# A nanobody against a helical surface of a response regulator receiver protein

The nanobody covers a patch of helices and adjoining loops on a response regulator receiver protein from Arcanobacterium haemolyticum. This surface mixes nonpolar side chains, including a tryptophan, leucines and a methionine, with acidic and basic ones. All structures and binding effects described here are computed predictions, not measurements.

Target sequence: MDTTKKILVYSDNSDVRESVKRAVGRKVGHTSTPIEWVEGATPDGTILKIREAEEACEPFDLLILDAETPKLGGIGLGKMVRDEINEEIPYIVLIARPQDEWLARVARPEAILNYPTDLPQLTTSVESLIG

Starting nanobody: QVQLQESGGGLVQAGGSLRLSCAKSGRIHSNFIIGWFRQAPGKEREFVAAIEGRPDPTNYADSVKGRFTILRDKGMNTAYLQMNSLEPEDTAVYYCAAAWFDFNQLILEEFWGQGTQVTVSS

Co-folded model of the target and the binder:
């Protein structure tokens, strides 16, 4: 069993992706389990990476999805993955606007965090979900 | 192009009931979510309730659970908010919102109505 956890961070904004990776780091919380980071910047490219991982029988362990990403956004991407690709992959949705919480709740992510306000909480959420 | 039209607002005495309607016009899509929000004077707009297209699960704000019910009429593309046991604190402009997930074009779109006033007198 491969102990490395594979996490995808989805945002069109490279500052968001870097901030998420920096906040979570290279290991799952307080464990020694390493993280392999994969980045997605567009809906098409990100969906392709997720589908390729499924086909290779190496699904992502966690998705961290920025709701502010254009077109489908993190909420839409998470719902599409759950409904059409793999309902078992946990995901966290980052929202910046309070009015987006309603859509996030309907999509049923494992956690909804405010960006950037809740970045300190992100590591705890990751360890809770895949640690 | 989706357009939303609210109706059913008005003045009601505390303890009374009111039913709001949100009529959706435009294309019919299977991945449609309809929700209700409200905004009291001087406050932020807050979530009230939402209902998904298929399946039809519902979500409610804690402040309205047990008193409000969101319903959907599949044949008319209309959502309803049944508001019972109304309190003066429920006074607000109520907005209908909808979101459409198009997984073929990879788009999430949001639409908002104009709002309808609900006033609950003590």
């Amino acid at each position: 069993m491969d102990t490395t956890k594979k996490i995808l961070v989805y945002s069109d904004n490279s500052d968001v992706r870097e901030s998420v990776k920096r906040a979570v780091g290279r290991k799952v919380g307080h464990t020694s389990t390493p993280i392999e980071w994969v980045e997605g910047a567009t809906p098409d490219g990100t969906i392709l990476k997720i589908r390729e991982a499924e086909e290779a029988c190496e699904p992502f362990d966690l998705l961290i999805l920025d709701a502010e990403t254009p077109k489908l956004g993190g909420i839409g991407l998470g719902k599409m993955v759950r409904d059409e690709i793999n309902e078992e992959i946990p995901y966290i949705v980052l929202i910046a606007r309070p009015q987006d919480e309603w859509l996030a709740r309907v999509a049923r992510p494992e956690a909804i965090l405010n960006y950037p306000t809740d970045l300190p909480q992100l590591t705890t959420s990751v360890e809770s979900l895949i640690g | 192009q989706v357009q939303l039209q609210e109706s059913g607002g008005g003045l009601v005495q505390a303890g009374g009931s009111l039913r709001l309607s949100c009529a959706k016009s435009g294309r019919i899509h299977s991945n449609f979510i309809i929700g209700w929000f409200r905004q009291a004077p001087g406050k932020e707009r807050e979530f009230v309730a939402a209902i998904e297209g298929r399946p039809d699960p519902t979500n409610y704000a804690d402040s309205v659970k047990g008193r409000f019910t969101i319903l959907r009429d599949k044949g008319m593309n209309t959502a309803y908010l049944q508001m019972n046991s109304l309190e003066p604190e429920d006074t607000a402009v109520y907005y209908c919102a909808a979101a459409w997930f198009d997984f073929n074009q990879l788009i999430l779109e949001e639409f908002w109505g104009q709002g309808t006033q609900v006033t609950v007198s003590s």

Numbering is sequential along each chain and follows no antibody scheme. Each design is made from, and compared with, the best nanobody so far, called the working design.

## The loop contacts of CDR3 and CDR2

The first design carries L108A in CDR3. The leucine rests against target L72 and I75, while its backbone hydrogen bonds to that of target K71. Predicted affinity is lower. Alanine keeps the hydrogen bond but loses the packing, and other CDR3 contacts go too, including a backbone bond between binder L106 and target L72. The leucine probably helps seat the surrounding loop, and it stays.

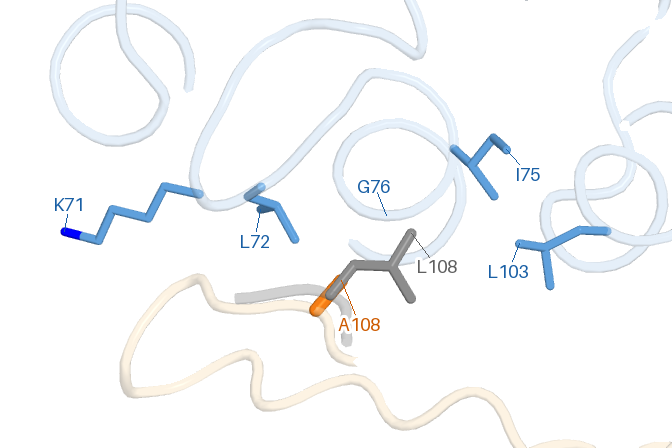
L108A near target K71, L72 and I75, with the old side chain in gray, the new one in orange and target residues in blue. These views use one predicted model apiece and draw its polar contacts as dashes; some don't hold up in repeat predictions, and the text doesn't count them.

E52R reverses a charge in CDR2, where the glutamate touches target V106 and forms a salt bridge with target R108. This design has lower predicted affinity and is set aside. The arginine still reaches V106, but the salt bridge is gone. Replacing an attractive pair with two positive side chains is the likely cost.

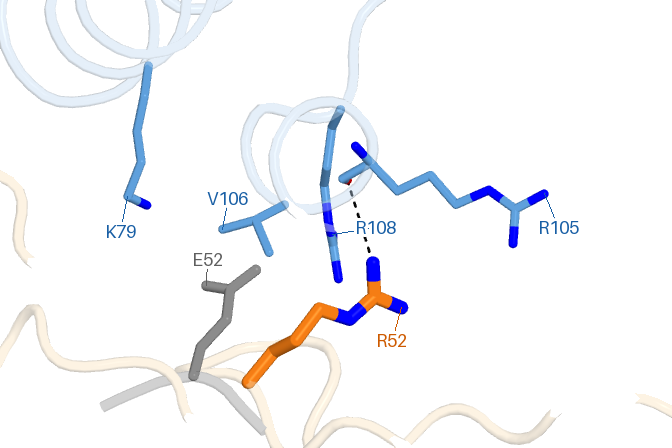
E52R with target K79, R105, V106 and R108.

## The nonpolar surface of the helices

The next design combines I33L in CDR1 with F101R in CDR3. The isoleucine contacts target W102 and V106, and the phenylalanine lies across target I75, G76 and K79. Predicted affinity is far lower, so neither is kept. No reliable bound arrangement emerges from which to read new contacts. Arginine would put a positive charge near target K79, a plausible problem, but the differently branched leucine could also contribute.

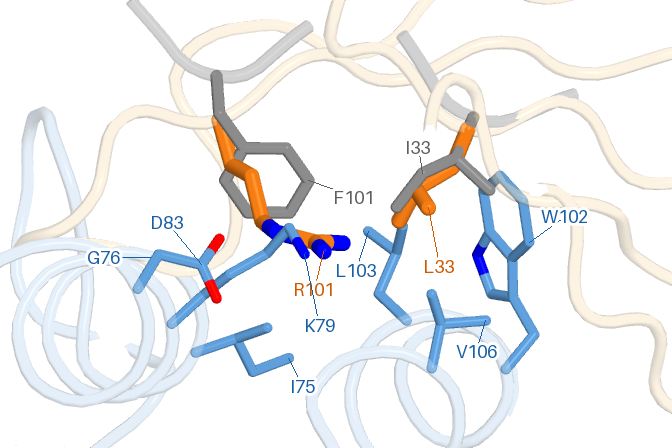
F101R and I33L laid onto the earlier design's pose, near target I75, G76, K79, W102 and V106.

I33V removes one carbon from the isoleucine that meets target W102 and V106. Predicted affinity is higher, and V33 enters the working design. Valine keeps the V106 contact and gives up W102, while binder F101 now reaches V106 as well. A smaller branched side chain may let its neighbors settle more comfortably, enough to offset a lost salt bridge between binder E110 and target R97.

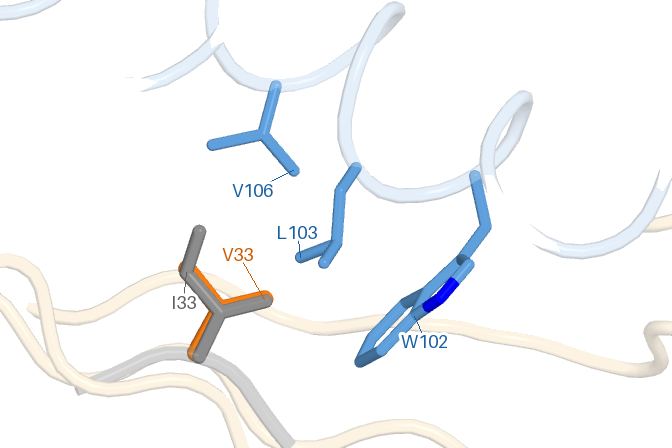
I33V beside target W102, L103 and V106.

N59W and L106W introduce tryptophans into CDR2 and CDR3. The asparagine only grazes target R105, whereas the leucine nestles among target P43, D44, I47, L72 and M80. The pair gives lower predicted affinity and is dropped. Binder W59 reaches target V106 and R108, and binder W106 keeps the leucine's partners except I47. However, binder F47 and A50 lose touch with target W102, suggesting that the added bulk disturbs packing elsewhere.

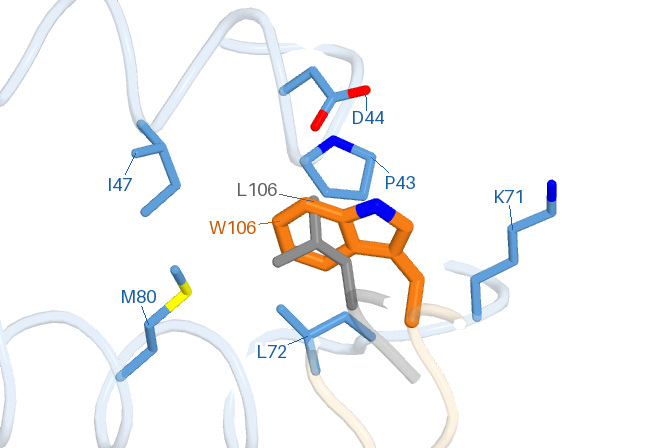
L106W among target P43, D44, I47, L72 and M80.

F101Y adds a hydroxyl to the ring lying on target I75, G76, K79 and V106, while L106V shortens the leucine beside target P43, L72 and M80. Predicted affinity comes out much lower, leaving the working design unchanged. The complex cannot be modelled with confidence. The hydroxyl may lack a partner, or valine may leave a gap, but the two effects cannot be separated.

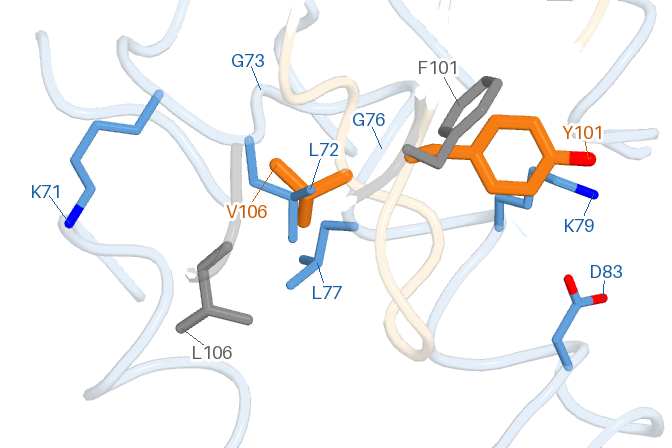
L106V and F101Y laid onto the earlier design's pose, with target K71, L72, G76 and K79.

Another design pairs F103R with L108N. The phenylalanine contacts target L72, K79, M80 and E84, and the leucine touches target I75 alongside its backbone bond to K71. Here predicted affinity is far lower, and both substitutions are discarded. The binder's placement is uncertain, though exchanging two nonpolar side chains for polar ones plausibly removes packing that holds CDR3 down.

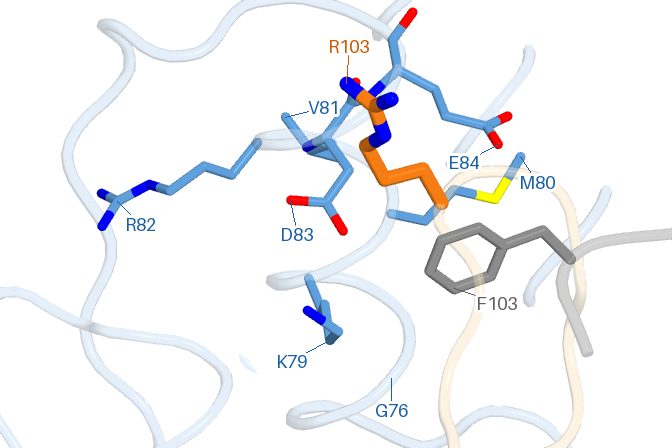
F103R laid onto the earlier design's pose, near target K79, M80, D83 and E84.

A50Y in CDR2 and A99R in CDR3 enlarge alanines that sit against target W102 and L103, respectively. The result is much lower predicted affinity, so both alanines remain. There is no dependable model of the new contacts. Where a methyl group already touches the target, there may simply be too little room for a ring or a long charged chain.

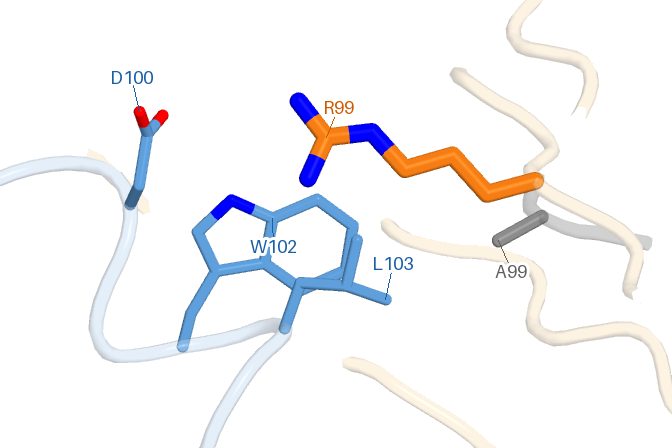
A99R with target D100, W102 and L103.

## The charged rim and the packing beside it

I34F changes a CDR1 residue that only brushes target W102. It comes with F103Y, at the ring that contacts target L72, K79, M80 and E84. Together they give higher predicted affinity, and both are carried forward. The tyrosine packs against target K79, M80, D83 and E84 and hydrogen bonds to K79 and D83, while binder F34 remains marginal to the interface. An aromatic ring with a polar tip seems suited to this boundary between nonpolar and charged surface, although an indirect contribution from F34 cannot be excluded.

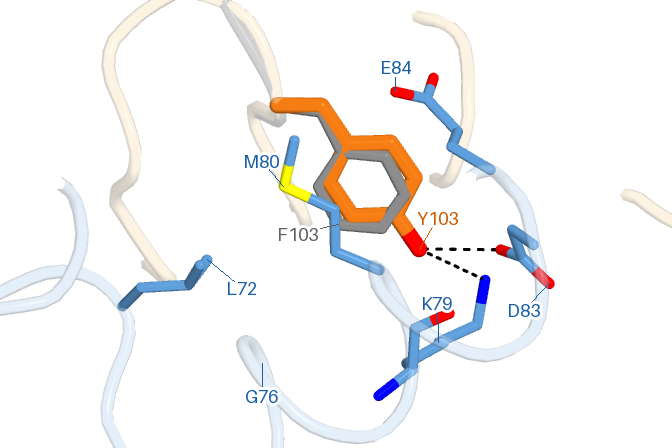
F103Y beside target K79, M80, D83 and E84.

Y103D replaces that tyrosine, with its bonds to target K79 and D83, and L108F replaces the leucine on target L72 and I75. Predicted affinity is far lower, and the working design stands. No convincing bound structure is found. Aspartate would remove the ring and bring negative charge toward target D83 and E84, while phenylalanine may fit the leucine's space poorly.

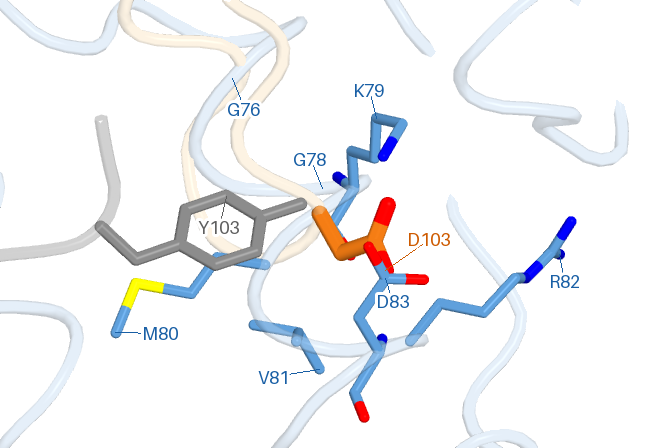
Y103D laid onto the earlier design's pose, near target K79, M80 and D83.

P57Y in CDR2 is paired with I107L in CDR3. The proline touches target R108, and the isoleucine touches target K71. This time predicted affinity is higher, and the pair joins the working design. Each new side chain keeps its predecessor's partner, so the contacts do not explain the gain. Tyrosine may offer the arginine a broader face, but neither substitution is tested alone.

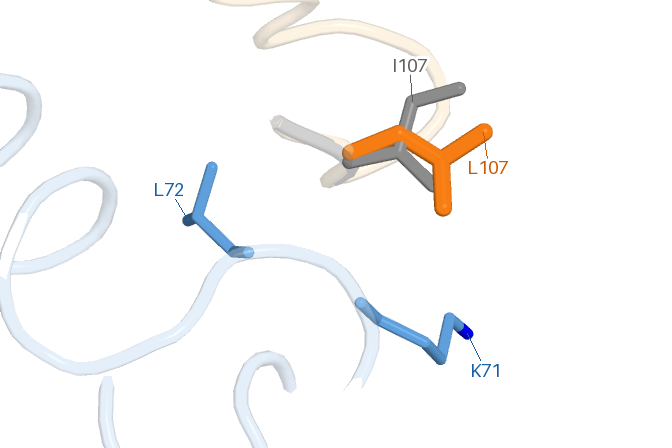
I107L next to target K71 and L72.

E52D and P55S both lie in CDR2. In the current model the glutamate forms its salt bridge with target K79, sits near the like charge of D83 and touches V106; the proline has no consistent partner. With both substitutions, predicted affinity is higher, and they are kept. Aspartate preserves the glutamate's contacts, and serine only skims target R108. Nearby, binder R54 now packs against target D83 and hydrogen bonds to its backbone, and binder V33 gains target L103, although some CDR3 contacts are lost. A shorter acid, the removal of a rigid proline, or both may let CDR2 settle differently.

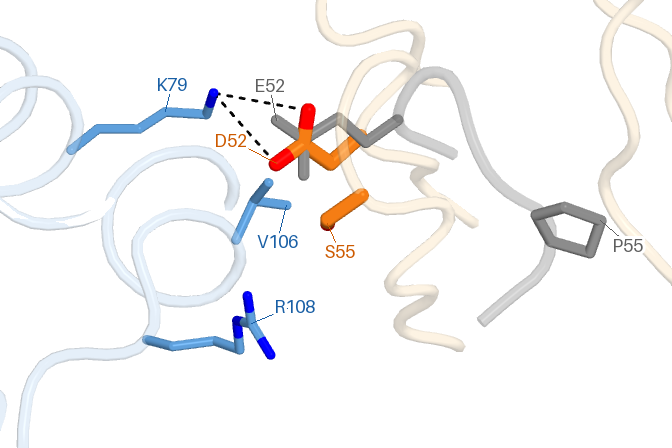
E52D and P55S with target K79, V106 and R108.

## Where the three CDRs meet the helices

V33E puts an acid in place of the valine on target W102, L103 and V106. Alongside it, L108V shortens the leucine that touches target L72 and bonds to the K71 backbone. Predicted affinity is much lower, and neither is retained. The glutamate gains a salt bridge with target K79 but loses W102 and L103, while binder V108 makes only glancing contact and loses the backbone bond. The new charge pair apparently cannot make up for these losses.

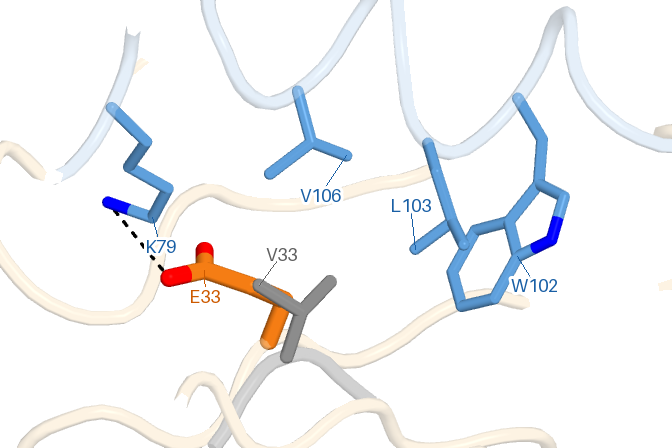
V33E among target K79, W102, L103 and V106.

F101I replaces the ring now spanning target I75, G76, K79 and L103, while L107I restores the original residue beside target K71. The design shows lower predicted affinity and is not adopted. Binder I107 still touches K71, but binder I101 reaches only K79. Losing the ring's broad coverage is a likely reason, though the reversal at binder position 107 may share the cost.

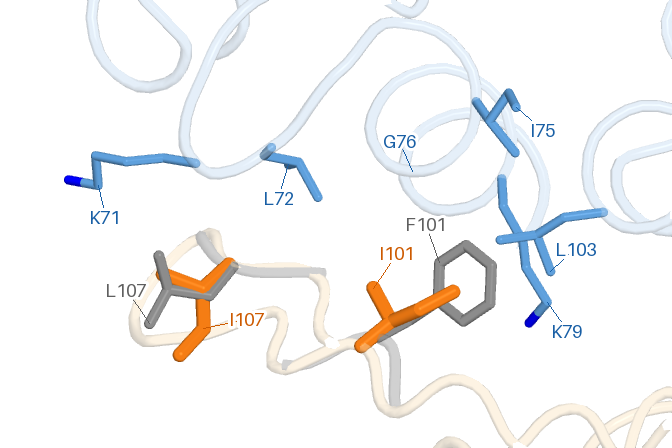
F101I and L107I near target K71, I75, G76, K79 and L103.

A50S adds a hydroxyl to the alanine against target W102. Its companion, Y103N, replaces the tyrosine that now packs on target M80, D83 and E84 and hydrogen bonds to D83 and the M80 backbone. Predicted affinity is far lower, so both are left out. Serine still touches W102, but asparagine has no lasting contact, and binder R54 loses its bond to the D83 backbone. Asparagine is probably too short to stand in for tyrosine, although serine's effect is not isolated.

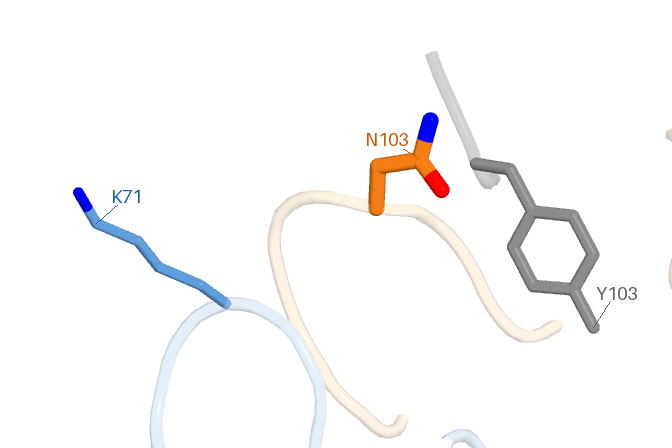
Y103N with the old binder laid onto the new pose and target K71 drawn.

## The whole interface

The best design carries I33V, I34F, E52D, P55S, P57Y, F103Y and I107L. Its predicted affinity is far higher than that of the starting nanobody, and its interface is modelled with confidence.

Final nanobody: QVQLQESGGGLVQAGGSLRLSCAKSGRIHSNFVFGWFRQAPGKEREFVAAIDGRSDYTNYADSVKGRFTILRDKGMNTAYLQMNSLEPEDTAVYYCAAAWFDYNQLLLEEFWGQGTQVTVSS

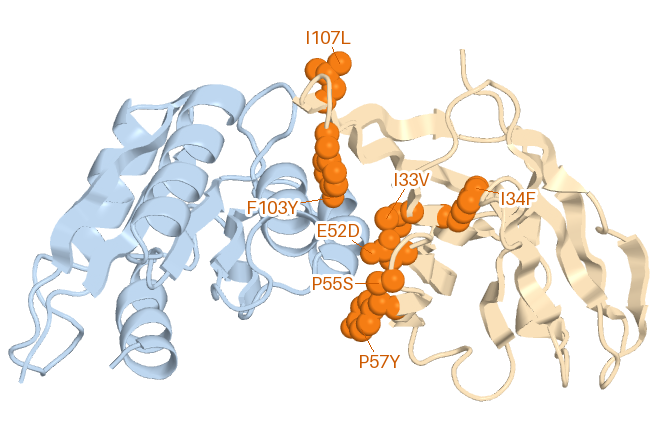
The final complex, with the target in pale blue, the binder in pale orange and side chains that differ from the start as orange spheres.

The predictions favor a CDR3 that lays aromatic rings and leucines across this target. Binder F101 covers the helix around target G76, and binder Y103 combines packing on target M80 with a hydrogen bond to D83. Leucines at binder positions 106 and 108 supply nonpolar packing while their backbones pair with target L72 and K71.

Around target W102, L103 and V106, the favored binder residues are compact and nonpolar: valine at 33 and alanines at 50 and 99, beside the untested framework residues F37 and F47. At the rim, the favored CDR2 has an acid at 52 near target K79, R54 against target D83 and E84, and tyrosine at 57 on target V106 and R108.

The predictions argue against a positive charge at binder position 52 and against trimming binder L108. With less certainty, because those substitutions come in pairs, they also disfavor removing the rings at 101 and 103, resizing L106, adding bulk at 50 and 99, or placing charges on the nonpolar patch.